Nanobody design against a YCII-related domain-containing protein

The target was a YCII-related domain-containing protein from Actinomycetes, and the binder was a 124-residue nanobody. All structures and binding outcomes here were computed predictions, and none was measured in an experiment.

Target sequence: MTARFAYFYLMGADTARIRSSARAHAEHWRTLALADYLGGPFGDRSGGLITFRADDVRDAERMVASDPFFLEGLLDSWTLKEWAVDGAPG

Starting nanobody: QVKLEESGGGSVQTGGSLRLTCAASGRTSSIYATGWFRQAPGKEREFVSGIFPDPGAAGYADSVKGRFTISRDNAKNTVDLQMNSLKPEDTAIYYCAAMLRLSNIRKAENYDYWGQGTQVTVSS

This is the structural model for those sequences.
């Protein structure tokens, strides 16, 4: 049985390094091919939300640790939570 | 709980290489990341490199990227820093550190355990 996770992050101030890392960030999540994946930047591009299934919190943490945005220290803040979805839409 | 011991420091000429090893003992299963920091006389401690040993993702300071390589050996509970193309500005005490919770590997305040340090001296 897998669980759902929500990974919310806000970008830091180093816009040049953020811009140069954005493709690697997207490629990281694309290649993981996670079940029930929905992800992308916020409309104002201040950060992003990524939701997905993983086996447990440790598994989800390993995915976050390998994200270029996280690994390169480009985030102002981040949160990763197991998400108990109430009344999942069809 | 976690003990860290650095080895491999020494003196080399500009352009030389050294390999540092950080050996971890104790409750090593609790380690989320291992980092290398350095401190030159009169300067603040700075991030050099860090690795999340599972799954092996590594980060580097811009000043060492392309010259230094961090690697892990999970069987030996060691993390190595291969330092190539050394320059006089790499002269410093190098510290190994262990992080017990997922956090930004580039910030020293996120590391819970520290080694005693090993001197690296690069002469002209």
């Amino acid at each position: 049985m897998t669980a759902r996770f929500a990974y919310f992050y806000l970008m830091g101030a180093d816009t040049a390094r953020i811009r140069s890392s954005a493709r690697a960030h997207a490629e990281h999540w694309r290649t993981l091919a996670l079940a029930d994946y929905l992800g992308g930047p916020f409309g104002d591009r201040s950060g992003g939300l990524i939701t997905f299934r993983a086996d447990d919190v440790r598994d989800a943490e390993r995915m976050v640790a390998s994200d270029p945005f996280f690994l390169e220290g480009l985030l102002d803040s981040w949160t990763l939570k197991e998400w108990a979805v109430d009344g999942a839409p069809g | 709980q976690v003990k860290l011991e650095e080895s491999g420091g020494g003196s080399v000429q500009t352009g030389g290489s050294l390999r540092l090893t950080c050996a971890a003992s104790g409750r090593t299963s609790s380690i989320y990341a291992t980092g290398w920091f350095r401190q030159a006389p009169g300067k603040e401690r700075e991030f050099v490199s860090g690795i999340f040993p599972d799954p092996g993702a590594a980060g580097y300071a811009d000043s060492v990227k392309g010259r230094f390589t961090i690697s892990r050996d999970n069987a030996k509970n060691t993390v190595d820093l291969q330092m190539n193309s050394l320059k006089p500005e790499d002269t410093a005490i190098y510290y190994c550190a262990a992080m017990l919770r997922l956090s930004n590997i580039r910030k020293a305040e996120n590391y819970d355990y520290w080694g005693q340090g090993t001197q690296v001296t690069v002469s002209s």

Numbering runs sequentially along each chain and follows no antibody scheme. The target's site was largely helical, with nonpolar Val64, Ala65, Phe70 and Leu71 alongside charged Arg17, Arg58, Glu61, Arg62 and Glu72. It also included Ser66, Gly73 in a loop and Trp78 on a strand. The starting nanobody met it through Tyr32 in CDR1, Phe52, Asp54, Pro55 and Ala57 in CDR2, Leu102 and Arg106 in CDR3, and framework Lys65. Each candidate was made from the running best and compared with it.

1. The predicted binding call for arginine in place of the binder's Gly59 was a large loss. This CDR2 glycine had only grazed the target's Leu71, and with arginine the complex could not be placed reliably. A long, charged side chain may have been hard to accommodate beside that leucine. The starting design remained the running best.

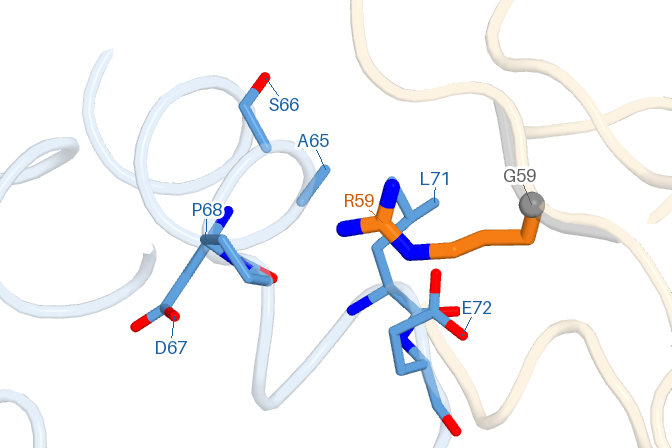
Arginine in place of Gly59, laid onto the earlier design's pose near the target's Leu71 and Glu72, with the old side chain gray, the new one orange and target residues blue. Dashes in these pictures mark polar contacts in a single prediction; a bond that most other predictions lack is treated as absent in the text.

2. The variant with phenylalanine in place of Tyr32 and prolines in place of Ala57 and Gly59 was predicted to underperform the running best by a wide margin. Phe32 lacked the tyrosine's hydrogen bond to the target's Glu61. Both prolines lay against the target's Leu71, but position 57 left Ser66, and the binder's Phe52 lost the target's Phe70. The missing hydroxyl or a stiffened CDR2 could have been responsible, and the edits were dropped.

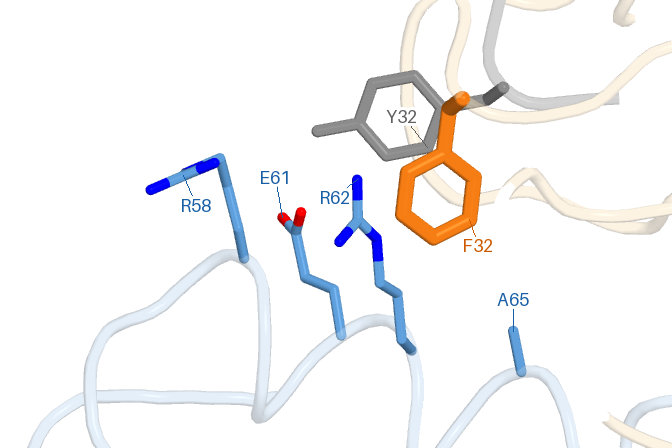
Phenylalanine in place of Tyr32, with the target's Arg58, Glu61, Arg62 and Ala65.

3. With glutamate in place of Leu102, the nanobody was predicted to bind far less strongly. This CDR3 leucine had rested against the target's Glu61, Val64, Ala65, Phe70 and Trp78, and the variant had no dependable binding geometry. Burying a carboxylate in a mostly nonpolar patch, beside another glutamate, was probably too costly. Leucine stayed.

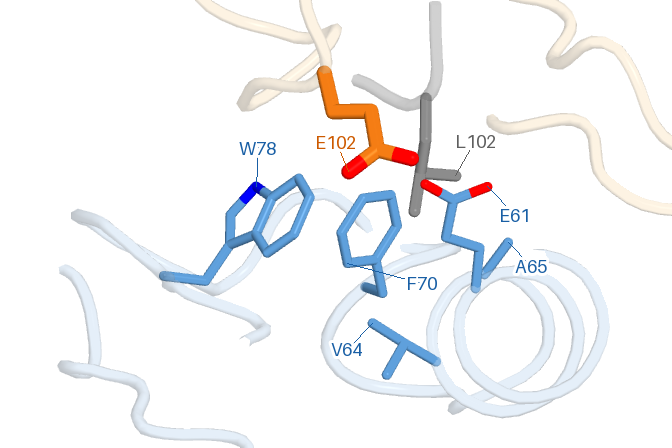
Glutamate in place of Leu102, with the target's Glu61, Val64, Ala65, Phe70 and Trp78.

4. The computed binding call for isoleucine in place of Phe52, tryptophan in place of Asp54 and leucine in place of Ala58 was a large loss. Phe52 had covered the target's Ala65, Phe70 and Leu71, Asp54 had formed a salt bridge with its Arg62, and Ala58 had brushed its Leu71. No reliable complex emerged. The candidate removed an aromatic ring and a charge pair from CDR2 while adding bulk, so no single cause could be identified. It was set aside.

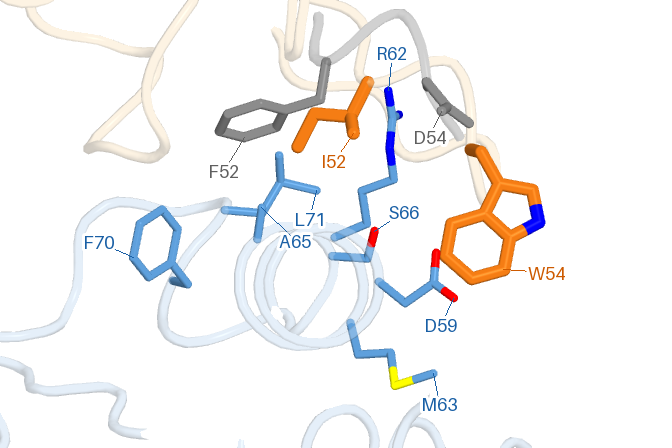
Isoleucine in place of Phe52 and tryptophan in place of Asp54, with the target's Arg62, Ala65, Phe70 and Leu71.

5. The variant with lysine in place of Tyr32 outperformed the running best in predicted binding. The tyrosine had leaned on the target's Arg58 and Glu61 and hydrogen-bonded to the latter. Lysine formed a salt bridge with Glu61, which apparently outweighed both the lost ring contact and the nearby positive charge of Arg58. This candidate became the running best.

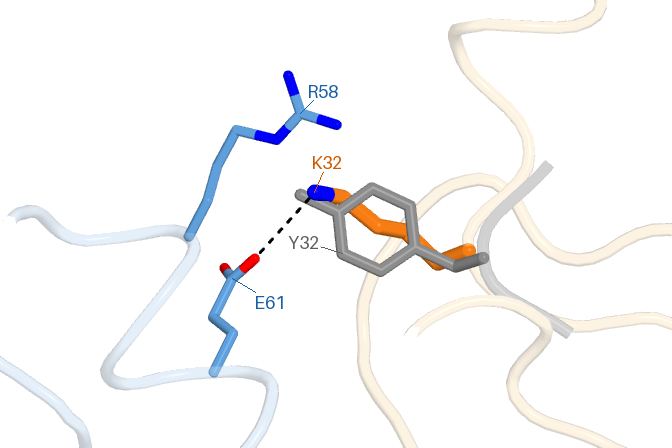
Lysine in place of Tyr32, with the target's Arg58 and Glu61.

6. With phenylalanine in place of Leu102, the nanobody was expected to bind more strongly. In the running best, leucine had touched the target's Glu61, Val64, Phe70 and Trp78. Phenylalanine kept these contacts and also reached Ala65. The larger, flat side chain probably filled this aromatic-lined patch more completely. Phe102 was carried forward with Lys32.

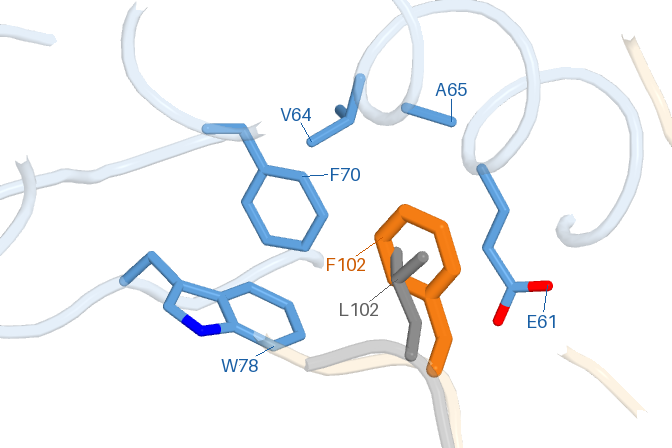
Phenylalanine in place of Leu102, with the target's Glu61, Val64, Ala65, Phe70 and Trp78.

7. The predicted binding call for glutamate in place of Phe52 was a large loss. The ring had sat on the target's Ala65, Phe70 and Leu71, and without it the model found no convincing arrangement of the two proteins. Those nonpolar side chains offered a carboxylate little to replace the water it would shed. Phe52 was retained.

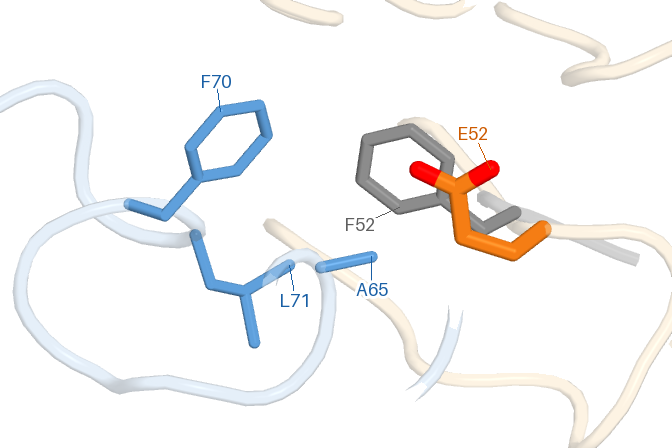
Glutamate in place of Phe52, with the target's Ala65, Phe70 and Leu71.

8. The variant with tyrosines in place of Asp54 and Arg106 and threonine in place of Ala57 was predicted to underperform the running best. Tyr54 still touched the target's Arg62 but gave up salt bridges to it and Arg58. Tyr106 kept a hydrogen bond to the target's Leu71 backbone but lost the salt bridge and backbone bond to Glu72. Thr57 added a hydrogen bond to the target's Ala65 backbone, perhaps too little to offset the lost charge pairs. None was kept.

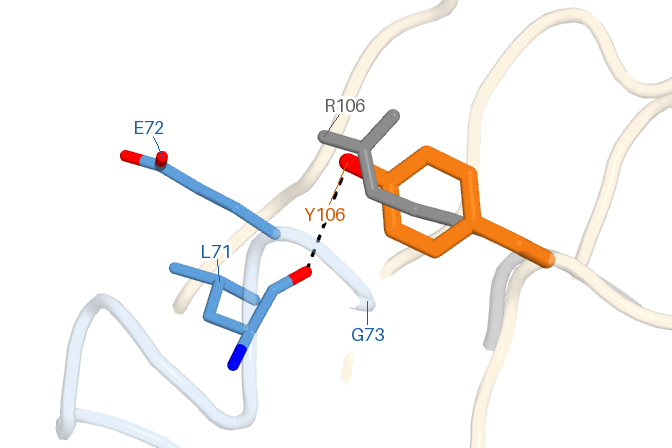
Tyrosine in place of Arg106, with the target's Leu71, Glu72 and Gly73.

9. With leucine in place of Phe102, glutamine in place of Asn104 and lysine in place of Ile105, the nanobody was predicted to bind much less strongly. Gln104 and Lys105 gained hydrogen bonds to the backbone of the target's Leu75 and Asp76, respectively. However, Leu102 fell short of the target's Val64, the binder's Asp54 lost its salt bridges, and its Arg106 lost the bond to the target's Glu72 backbone. The new bonds may have come at the expense of the wider fit. The running best stood.

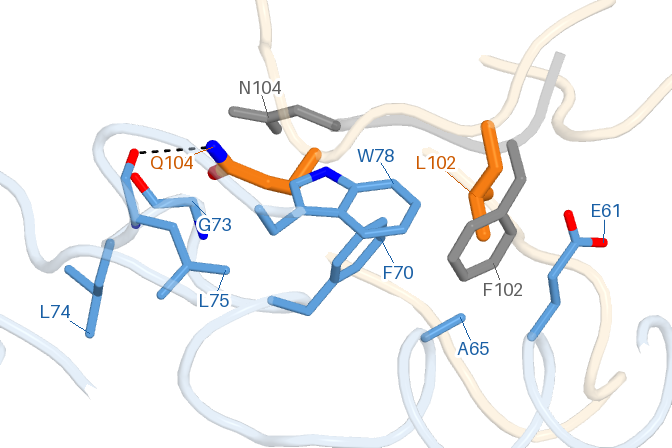
Leucine in place of Phe102 and glutamine in place of Asn104, with the target's Phe70, Gly73, Leu75 and Trp78.

10. The computed binding call for glycine in place of Asn104 was essentially no change. Asparagine had skimmed the target's Phe70 and Gly73, and glycine came just as lightly against Phe70 and Trp78. The asparagine side chain therefore seemed to contribute little. The edit was not adopted.

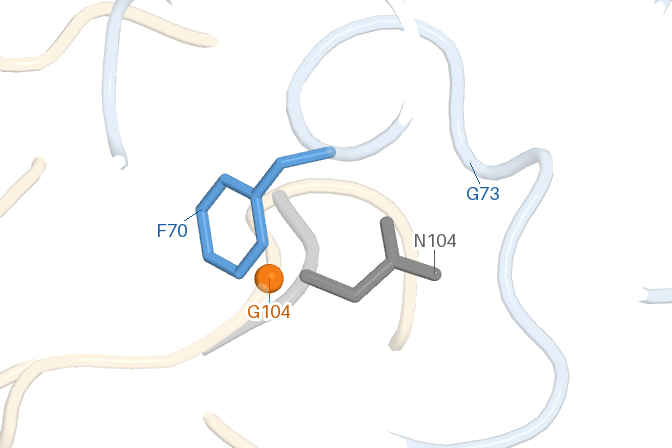
Glycine in place of Asn104, with the target's Phe70 and Gly73.

11. The variant with tyrosine in place of Ala57 fell far below the running best in predicted binding. Alanine had fitted against the target's Ser66 and Leu71, whereas tyrosine met Ala65 and Ser66 and lost Leu71. The binder's Asp54 also lost its salt bridge to the target's Arg58 and its packing against Arg62. The ring was probably too large to let CDR2 sit as before, and alanine stayed.

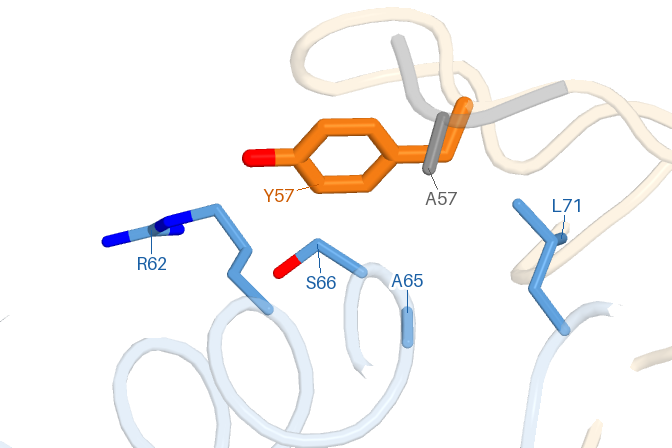
Tyrosine in place of Ala57, with the target's Arg62, Ala65, Ser66 and Leu71.

12. With serine in place of Phe52, the nanobody was expected to bind far less strongly. No trustworthy complex was obtained. Serine was probably too small and polar to cover the target's Ala65, Phe70 and Leu71. Since it is uncharged, the earlier result with glutamate likely reflected the missing ring as well as any cost of charge. The edit was discarded.

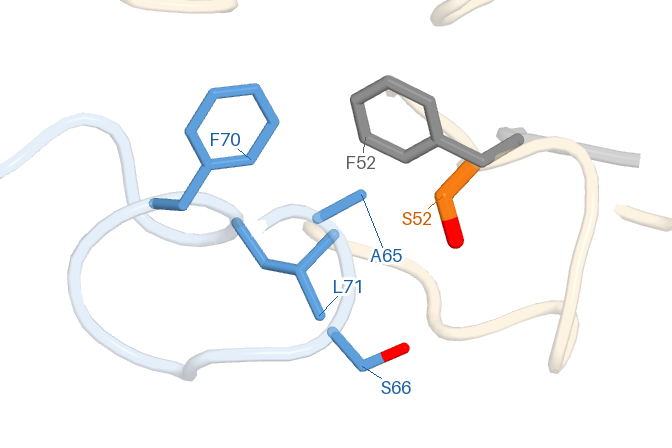
Serine in place of Phe52, with the target's Ala65, Ser66, Phe70 and Leu71.

13. The predicted binding call for asparagine in place of Ser103, serine in place of Asn104 and histidine in place of Arg106 was a gain. Asn103 turned a glancing contact with the target's Trp78 into packing and a hydrogen bond, while Ser104 remained peripheral. His106 hydrogen-bonded to the backbone of the target's Leu71 and Gly73. It gave up arginine's salt bridge with the target's Glu72 but also removed a positive charge close to its Arg17. No edit could be credited alone, and all three entered the running best.

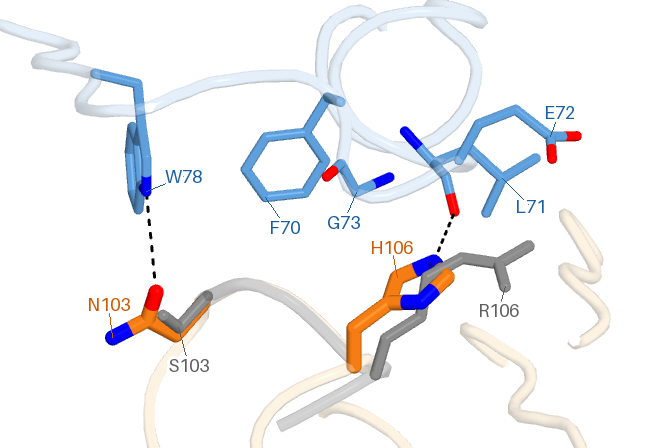
Histidine in place of Arg106 and asparagine in place of Ser103, with the target's Phe70, Leu71, Glu72, Gly73 and Trp78.

14. The variant with glycine in place of Ile105 was predicted to underperform the running best severely. Isoleucine had made only light contact with the target's Leu71, and glycine made no consistent contact, although the binder's Ser104 gained packing and a backbone hydrogen bond with the target's Phe70. The contacts did not explain so large a loss. Isoleucine may have helped hold CDR3 in shape, and it was kept.

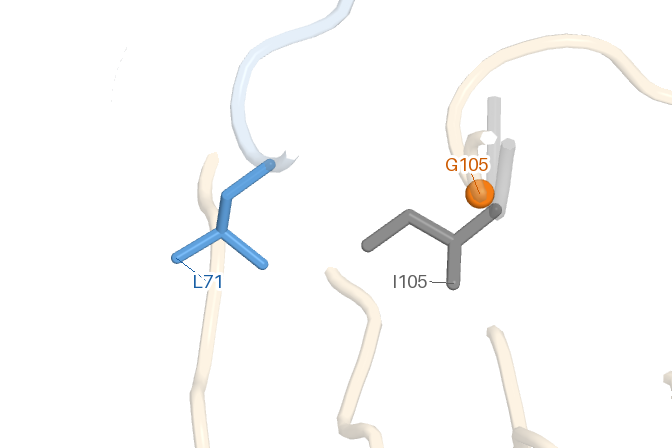
Glycine in place of Ile105, with the target's Leu71.

15. With glycine in place of Asn103, the nanobody was predicted to bind about as strongly. The hydrogen bond and packing with the target's Trp78 gave way to faint contacts with Phe70 and Trp78. That bond thus appeared dispensable, suggesting that the gain in candidate 13 did not depend on it. Asn103 remained in the running best.

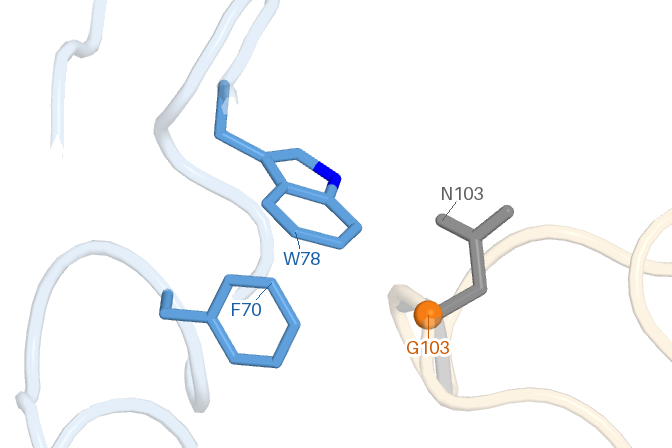
Glycine in place of Asn103, with the target's Phe70 and Trp78.

16. The computed binding call for asparagine in place of Phe52, leucine in place of Ala58 and glutamate in place of Gly59 was a large loss. The complex could not be modelled with confidence, as with every other replacement of Phe52. Uncovering the target's Ala65, Phe70 and Leu71 may have been enough, so little could be learned about the larger residues at binder positions 58 and 59. All were dropped.

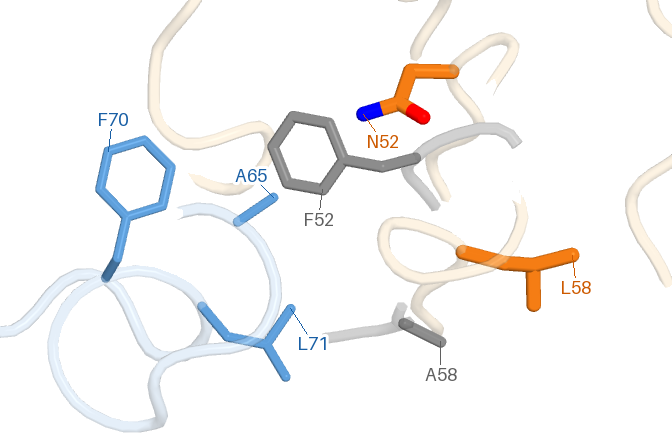
Asparagine in place of Phe52 and leucine in place of Ala58, with the target's Ala65, Phe70 and Leu71.

17. The variant with tyrosines in place of Lys32 and His106 and serine in place of Asn103 lagged far behind the running best in predicted binding. Tyr32 traded the salt bridge with the target's Glu61 for a hydrogen bond and packing. Ser103 lost the bond to the target's Trp78, and Tyr106 bonded to the backbone of its Leu71 but not Gly73. Given candidates 5 and 15, the tyrosines were likelier causes than the serine. The running best was unchanged.

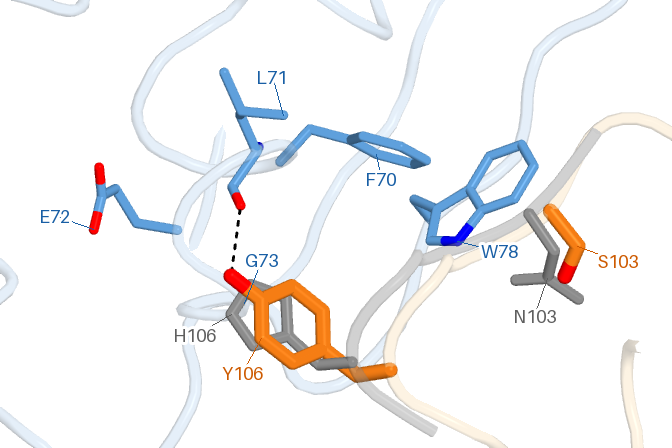
Tyrosine in place of His106 and serine in place of Asn103, with the target's Phe70, Leu71, Glu72, Gly73 and Trp78.

18. With isoleucine in place of Thr34, leucine in place of Phe102 and serine in place of Asn103, the nanobody was expected to bind less strongly. Binder position 34, in CDR1, had no lasting target contact before or after, and Ser103 lost the hydrogen bond to the target's Trp78. Leu102 reached the same target residues as phenylalanine. A less complete fill by leucine would agree with candidate 6, although the other edits could have contributed. None was carried forward.

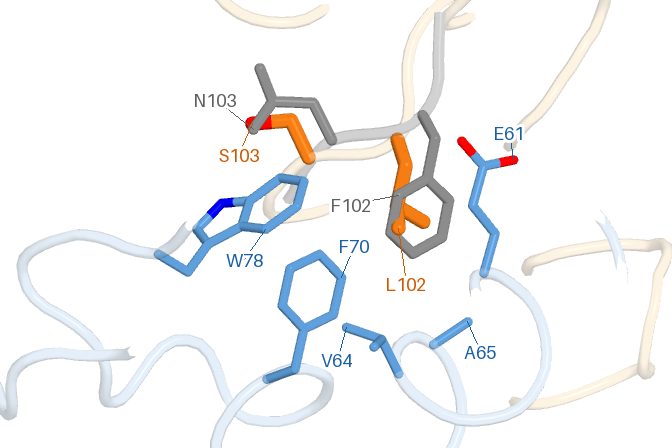
Leucine in place of Phe102 and serine in place of Asn103, with the target's Val64, Ala65, Phe70 and Trp78.

19. The predicted binding call for tyrosine in place of Ile105 was a loss. Tyrosine pressed more closely against the target's Leu71 and hydrogen-bonded to its backbone, but the binder's His106 lost its bond to the target's Gly73. Together with the glycine result, this suggested that isoleucine mattered more for positioning the loop than for direct contact. The edit was not kept.

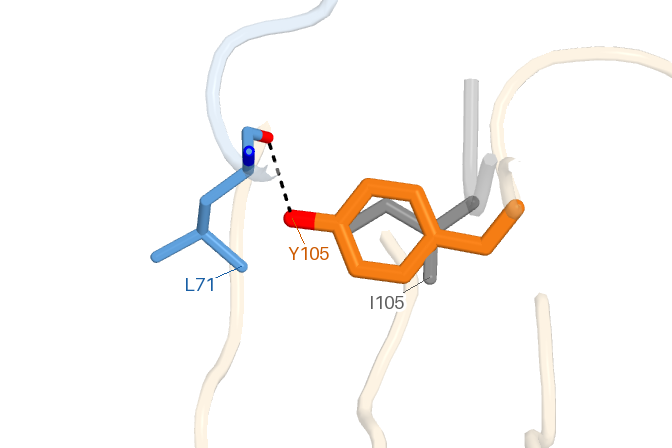
Tyrosine in place of Ile105, with the target's Leu71.

The best design overall was candidate 13, which differed from the start by Lys32, Phe102, Asn103, Ser104 and His106. Its predicted binding was far better than the starting nanobody's, and its interface was modelled with confidence.

Final nanobody: QVKLEESGGGSVQTGGSLRLTCAASGRTSSIKATGWFRQAPGKEREFVSGIFPDPGAAGYADSVKGRFTISRDNAKNTVDLQMNSLKPEDTAIYYCAAMLRFNSIHKAENYDYWGQGTQVTVSS

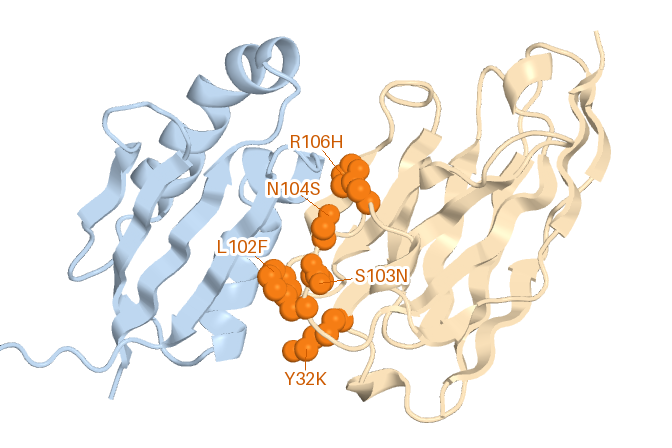
The whole final complex, with the target pale blue, the binder pale orange and the side chains that differ from the start as orange spheres.

Against this target, the predictions favored phenylalanine at binder position 52, over the target's Ala65, Phe70 and Leu71, and at position 102, against its Val64, Phe70 and Trp78. Around these rings they favored complementary charge, most clearly the binder's Lys32 opposite the target's Glu61. The final model also paired the binder's Asp54 with the target's Arg62, and framework Asp62 and Lys65 with the target's Arg17 and Glu72, respectively, though these pairs were not tested individually.

The predictions further favored small residues at binder positions 57 and 59 and isoleucine at 105. His106, bonded to the target's backbone, belonged to the best combination but was never isolated, while positions 103 and 104 each tolerated glycine. They argued against replacing Phe52, putting an acid at position 102, adding bulk to CDR2, or gaining a new hydrogen bond at the cost of neighbouring contacts.